Side-chain swaps in a minibinder against a sigma factor

The target was a sigma-70 family RNA polymerase sigma factor.

Target sequence: MTYNRVKTIKKVSDFFGDPNAINTPSDFKDLLDLAHITNVDSLYHSPVISDMPTNRSIENRMEESTINHLFGGQPAKDELATIGIALHNMEYRFGHIIYLRHFKFMSIEDIAETVDYSSSNVRKLLDTAYYKFALWTEEYLKLTVSVAVE

Starting binder sequence: MKKHTYLPPFTLNVGDSTVTLFFDDDGNPKFKMESDNKFEAYKLFLEGSSILHEQLRKAKSKEKKKEIKDALDALVNAFLEWDEEYEKKLQ

This is the structural model for those sequences.
Amino acid sequence: MTYNRVKTIKKVSDFFGDPNAINTPSDFKDLLDLAHITNVDSLYHSPVISDMPTNRSIENRMEESTINHLFGGQPAKDELATIGIALHNMEYRFGHIIYLRHFKFMSIEDIAETVDYSSSNVRKLLDTAYYKFALWTEEYLKLTVSVAVE
Amino acid sequence: MKKHTYLPPFTLNVGDSTVTLFFDDDGNPKFKMESDNKFEAYKLFLEGSSILHEQLRKAKSKEKKKEIKDALDALVNAFLEWDEEYEKKLQ
């Protein structure tokens, strides 16, 4: 399957939304609202997400523990758990860049100062991280865009 | 004229994979990454970044610090170009 890199990156970026534009909605922000999550950083570090071992264990654990205990927000919590697990299991620098951007609400400039790269290269790292996130979560979130036959 | 450089050129190896710091005619740092192994390439990227961050921490002059930061940017660019080409080969 060949994917359009630019459109896939845009779709992932739109999925997360701009962390600095508090009034601009996104699917990620909607998931947080539906799951009643007010502290995203606590979600990322939760034992349910940070202790999950593999993709097979992820599916079993999410279905067994979260669905059975929470009815109203359960599909949103399952999807948020998938996101957190992806970030923990991606090649760690790429998942970490997304974490800093969308879970710590850091600007590109703040991330650049933290990692000692230029803001331009942090943007490139983030774009690559978005693309790899779409590939990692393809079976769950469907964030890839196939190459158009035009 | 930018022919003065503070960092020595170097090559790092992991298995059959390499990453090489060199300087162009204007004295700008460049990296070239050669690898057929994703894990070796990541290890080279991380080790190169670690070496350059250590040099940045030790550097005293503004000019040396700028060269090291430019080298870090060159390393990121070389790794990302390698990664994009590697992903194309998988498709």

All structures and binding outcomes described here were computed, and none was measured.

Within the starting binder, the K38G/L72F swaps greatly decreased predicted affinity for the target. Binder K38, in the first helix, had rested against target E91, and binder L72, in the second, against target Y117. The variant could not be placed reliably on the target. Glycine may have weakened the helix, or the larger phenylalanine may have crowded Y117, but the two effects could not be separated. The starting design remained the current lead.

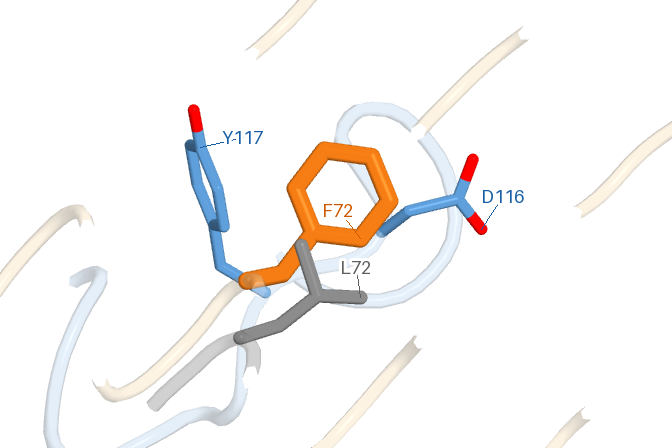
Binder swap L72F is shown near target D116 and Y117, with the old side chain gray, the new one orange and target residues blue. Each close-up shows one of several predicted models, with close polar atoms joined by dashes; the text counts only contacts that most of the models share.

When L46Q/N77D was made, binding was predicted to be better. In the binder's first helix, L46 had leaned on target Y92, whereas Q46 found no steady partner. In the second helix, the hydrogen bond from N77 to target K124 became a salt bridge from D77. Pairing a carboxylate with lysine plausibly outweighed the lost nonpolar contact, although neither swap was tested alone. Both were carried forward as the current lead.

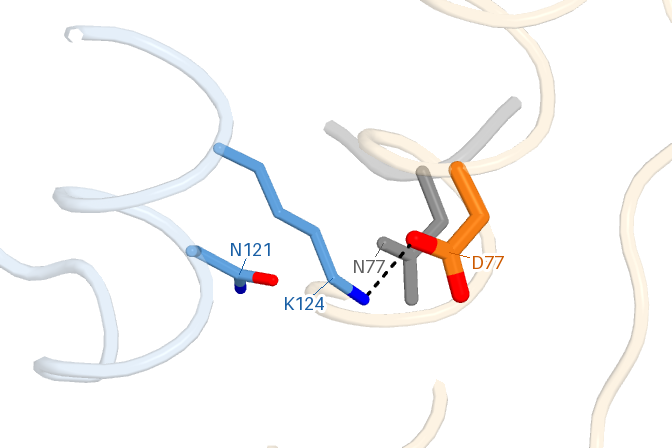
Binder swap N77D is shown with target N121 and K124.

The S49V variant was predicted to bind about as well as the current lead. Binder S49, in the first helix, had hydrogen-bonded to target Y117, while valine, lacking a hydroxyl, only grazed Y92 and Y117. Nearby, binder L56 gained contact with target D116 and binder D73 bonded to the backbone of target S118, but binder H53 lost its bond to the D116 backbone and its contact with Y117. Gains and losses apparently balanced, and the swap was not kept.

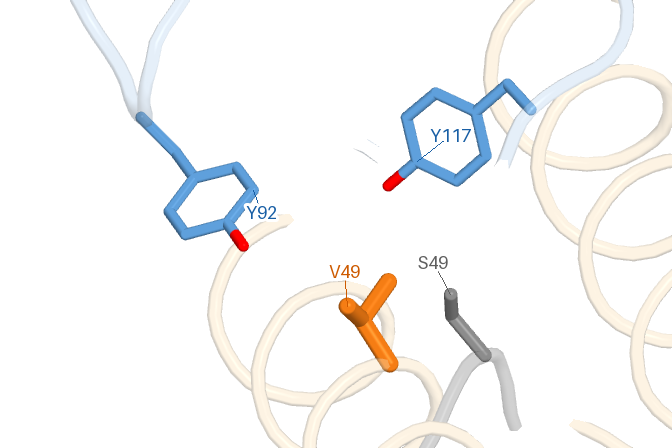
Binder swap S49V is shown with target Y92 and Y117.

With F45L/L72E, the modelled complex seemed more loosely bound. Binder F45, in the first helix, had only brushed target Y117, and leucine settled against target Y92 instead. Binder position 72 still met Y117, but now with a charged side chain. Glutamate is costly to withdraw from water and may have suited the aromatic ring less well than leucine, though losing the F45 ring could also have mattered. Neither swap was retained.

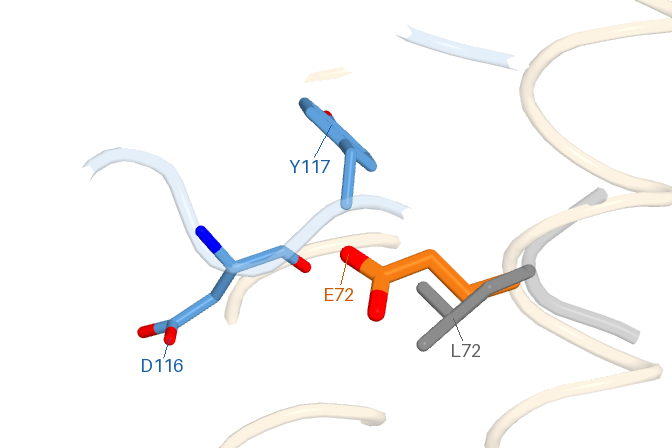
Binder swap L72E is shown with target D116 and Y117.

The H4N/Y42E change decreased the binder's predicted affinity. Binder position 4 lay in a loop and made no lasting target contact with either side chain. In the first helix, Y42 had lain against target Y92, whereas E42 lay against target E91. Exchanging an aromatic pairing for two neighbouring acids was a plausible cause of the decline. Binder F45 also gained contact with target R93, while binder H53 left target Y117. The current lead stood.

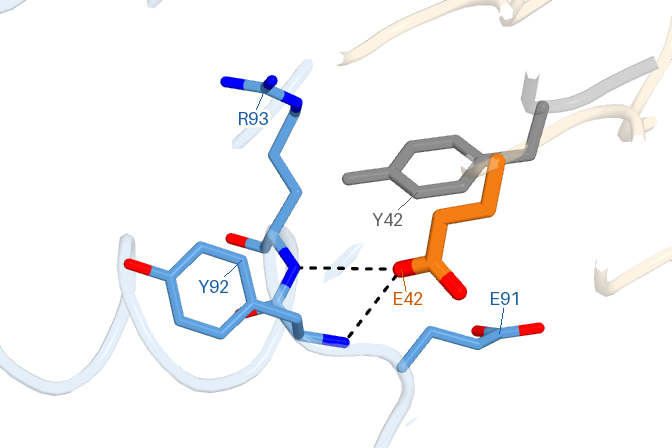
Binder swap Y42E is shown with target E91, Y92 and R93.

Once M1Q/D83L was made, binding was expected to be far poorer. Binder M1, in a loop, had no steady contact with the target, but D83, in the second helix, had formed a salt bridge with target K132. The variant yielded no dependable binding arrangement and was dropped. Loss of the charge pair, which leucine cannot supply, seemed the likelier cause, although it was not isolated.

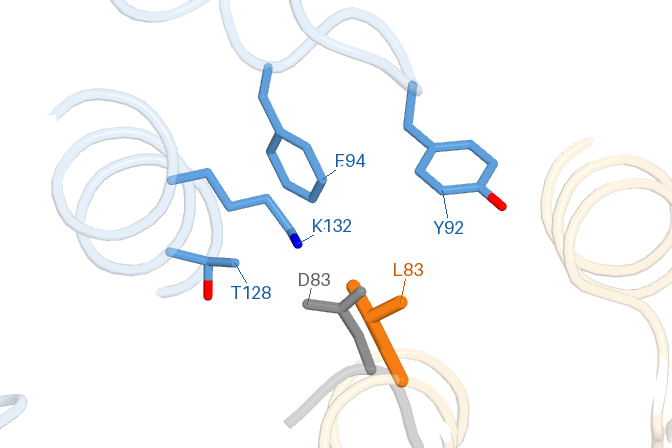
Binder swap D83L is shown with target Y92, F94, T128 and K132.

The K38P/Y42E variant was predicted to bind worse and was set aside. Binder K38 had formed a salt bridge with target E91, which proline exchanged for contact with target Y92. Binder E42 kept the tyrosine's contact with Y92 and added a hydrogen bond to its backbone, and binder F45 came to rest on target Y117. These gains apparently did not repay the loss of the salt bridge and the aromatic ring, or any strain that proline put on the helix.

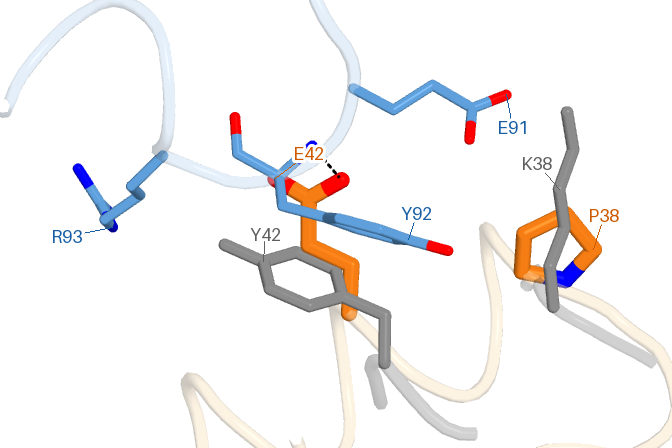
Binder swaps K38P/Y42E are shown with target E91, Y92 and R93.

With Y42E/F79V, the modelled complex seemed more tightly bound, and this variant became the current lead. Where binder Y42 had touched only target Y92, E42 lay against E91 and Y92, hydrogen-bonded to the backbone of target R93 and formed a salt bridge with its side chain. In the second helix, binder F79 had contacted target F94, whereas V79 met R93, as did binder F45. Binder K38 lost its salt bridge to E91. Binder H53 traded its bond to the target D116 backbone for one to the side chain and left target Y117, while binder L56 gained contact with D116.

Y42E had appeared in two weaker variants, neither of which formed the R93 salt bridge. The smaller residue at position 79 may therefore have made room for the arginine to reach the glutamate, although F79V was never tested alone.

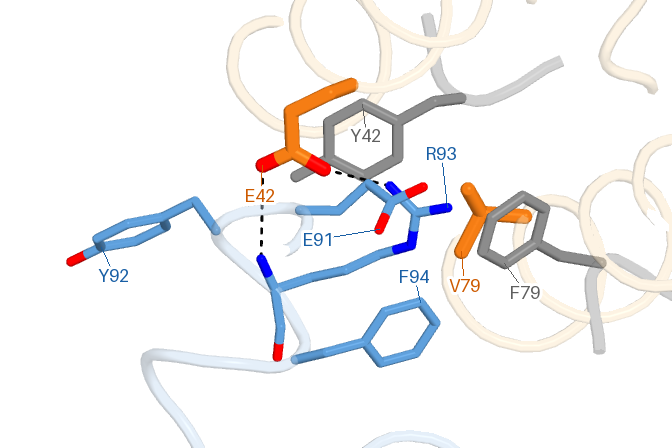
Binder swaps Y42E/F79V are shown with target E91, Y92, R93 and F94.

Within the binder, E42Q sharply decreased predicted affinity. Glutamine is close to glutamate in size but carries no charge, and it merely skimmed target E91, Y92 and R93, without the salt bridge or the backbone hydrogen bond. Binder Q46 also lost a contact with Y92, and binder S49 and H53 lost hydrogen bonds to target Y117 and D116, respectively. This single swap suggested that the negative charge helped seat much of the first helix, and E42 stayed.

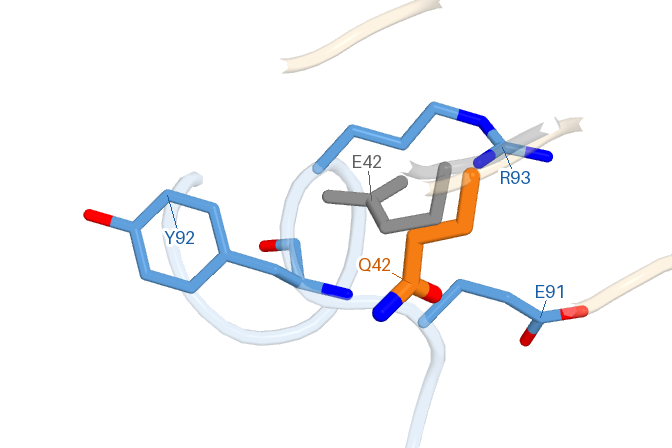
Binder swap E42Q is shown with target E91, Y92 and R93.

When E42R/D77N was made, binding was predicted to be much poorer. The swaps removed the binder acids that had paired with target R93 and K124, and no trustworthy model of the complex emerged. Arginine at position 42 may also have repelled R93, though the share of each swap was unknown. The current lead was unchanged.

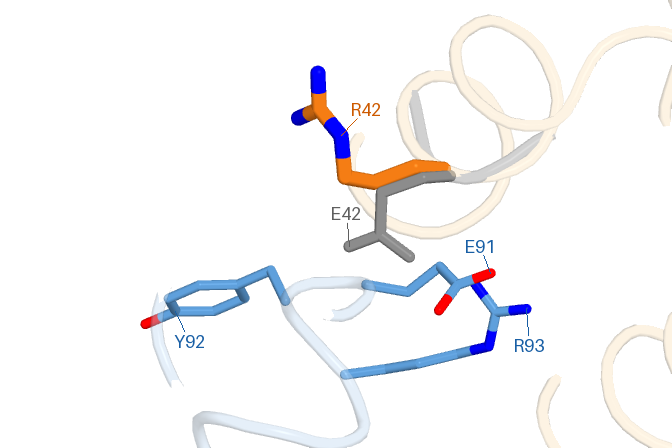
Binder swap E42R is shown with target E91, Y92 and R93, the variant being laid onto the earlier design's pose.

The H53V/D77T variant was computed to bind worse and was not kept. Binder H53 had lain against target D116 and hydrogen-bonded to both D116 and the backbone of target V115, while the short, nonpolar valine held no stable contact. Binder T77 made a hydrogen bond to target N121 in place of the salt bridge to K124. Either loss of polar pairing could have accounted for the result.

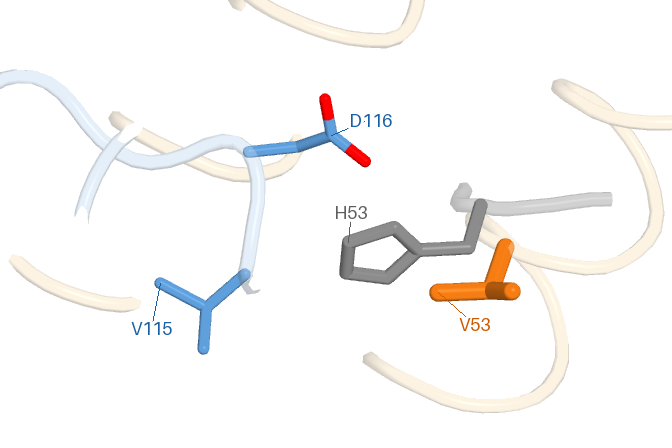
Binder swap H53V is shown with target V115 and D116.

With Q46I/L56F, the modelled complex seemed far more loosely bound. In the binder's first helix, Q46 had rested on target Y92 and L56 on target D116. Neither replacement kept a steady contact, and a new one between binder K69 and D116 did not compensate. Branched isoleucine and bulky phenylalanine may have been poorly shaped for these sites, and both were discarded.

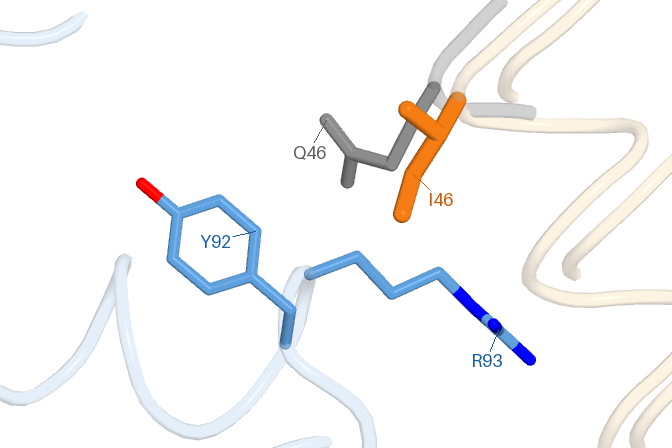
Binder swap Q46I is shown with target Y92 and R93.

The E42P/F45K change greatly lowered the binder's predicted affinity. Proline removed the carboxylate that had held target R93 and may have distorted the first helix. Lysine put a positive charge where binder F45 had lain against R93 and target Y117, which could have repelled the arginine. The variant had no reliable placement in which to examine these ideas, and the current lead stood.

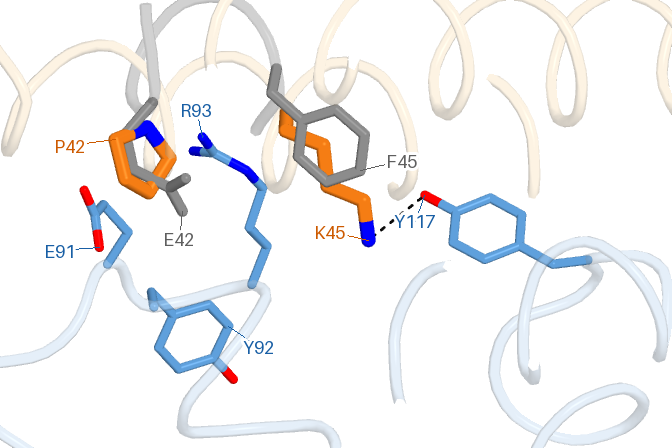
Binder swaps E42P/F45K are shown with target E91, Y92, R93 and Y117.

After Q46W was made, binding was expected to be comparable. The binder's new tryptophan reached both Y92 and R93 on the target, where glutamine had met only Y92. However, binder S49 lost its hydrogen bond to target Y117, and binder E87 came close to the like charge of target E91. The broader contact seemed to bring no net benefit, so Q46 was retained.

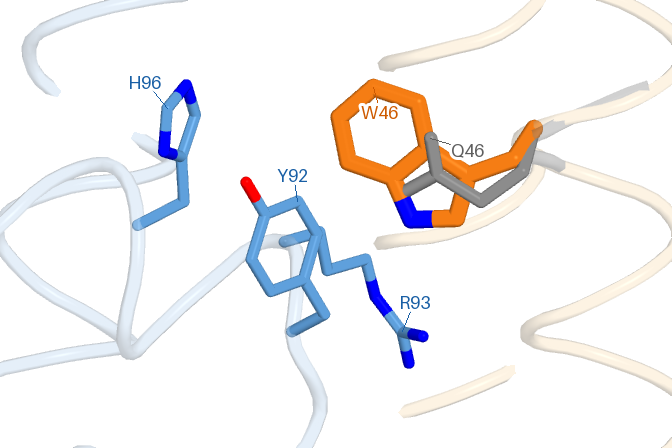
Binder swap Q46W is shown with target Y92, R93 and H96.

The S49V variant, now built on the current lead carrying Y42E/F79V, was predicted to bind far better and was adopted. As before, the binder gave up a hydrogen bond to target Y117 for a glancing touch, so the contacts did not explain the gain. The same swap had been neutral before Y42E/F79V, which suggested that its value depended on the surrounding residues.

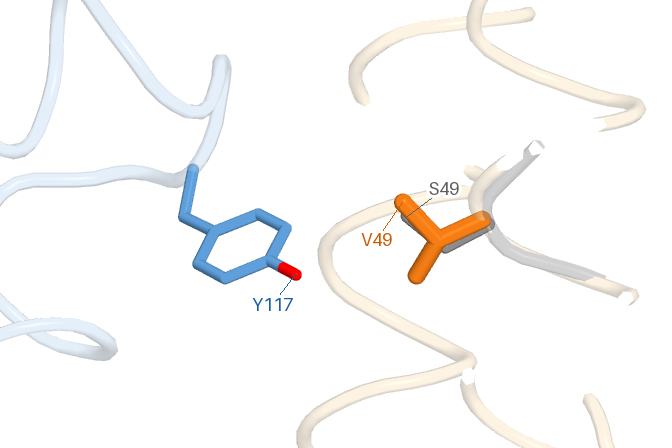
Binder swap S49V is shown with target Y117.

The best design overall carried Y42E/L46Q/S49V/N77D/F79V. Its interface was modelled with confidence, and it was predicted to bind far better than the starting design.

Final binder sequence: MKKHTYLPPFTLNVGDSTVTLFFDDDGNPKFKMESDNKFEAEKLFQEGVSILHEQLRKAKSKEKKKEIKDALDALVDAVLEWDEEYEKKLQ

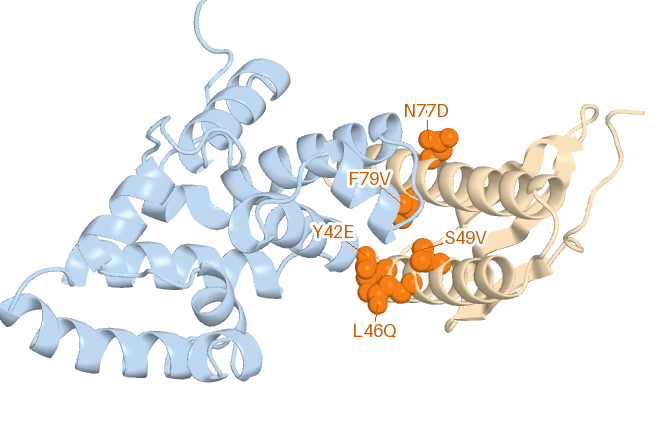
The whole final complex is shown with the target pale blue, the binder pale orange and the side chains that differ from the start as orange spheres.

Taken together, the predictions favored two binder helices that offered acids to the target's basic residues. The clearest case was E42, paired with target R93 when the small V79 accompanied it. Binder D83 bridged to target R93 and K132, and binder E87 to K132. Polar side chains held the other end of the site: binder H53 bonded to the target V115 backbone, and binder D73 to target S118 and N121. Binder D77, earlier paired with K124, bonded to N121 in the final model.

Nonpolar contact came from binder F45 and V79 on target R93, L56 on target D116, L72 and V76 on target Y117, and L80 on target F94, K124 and L125. Positions 73, 76, 80 and 87 were never varied, so their roles rested on contacts alone. Valine was favored at position 49 once E42 and V79 were present, and position 46 accepted glutamine or tryptophan. The predictions argued most directly against neutralizing E42 once it had engaged R93. On the weaker evidence of paired swaps, they also disfavored removing H53 or the acids at 77 and 83, placing positive charge near target R93, putting glycine or proline in the first helix, and replacing L56 with an aromatic residue or L72 with an aromatic or acidic one.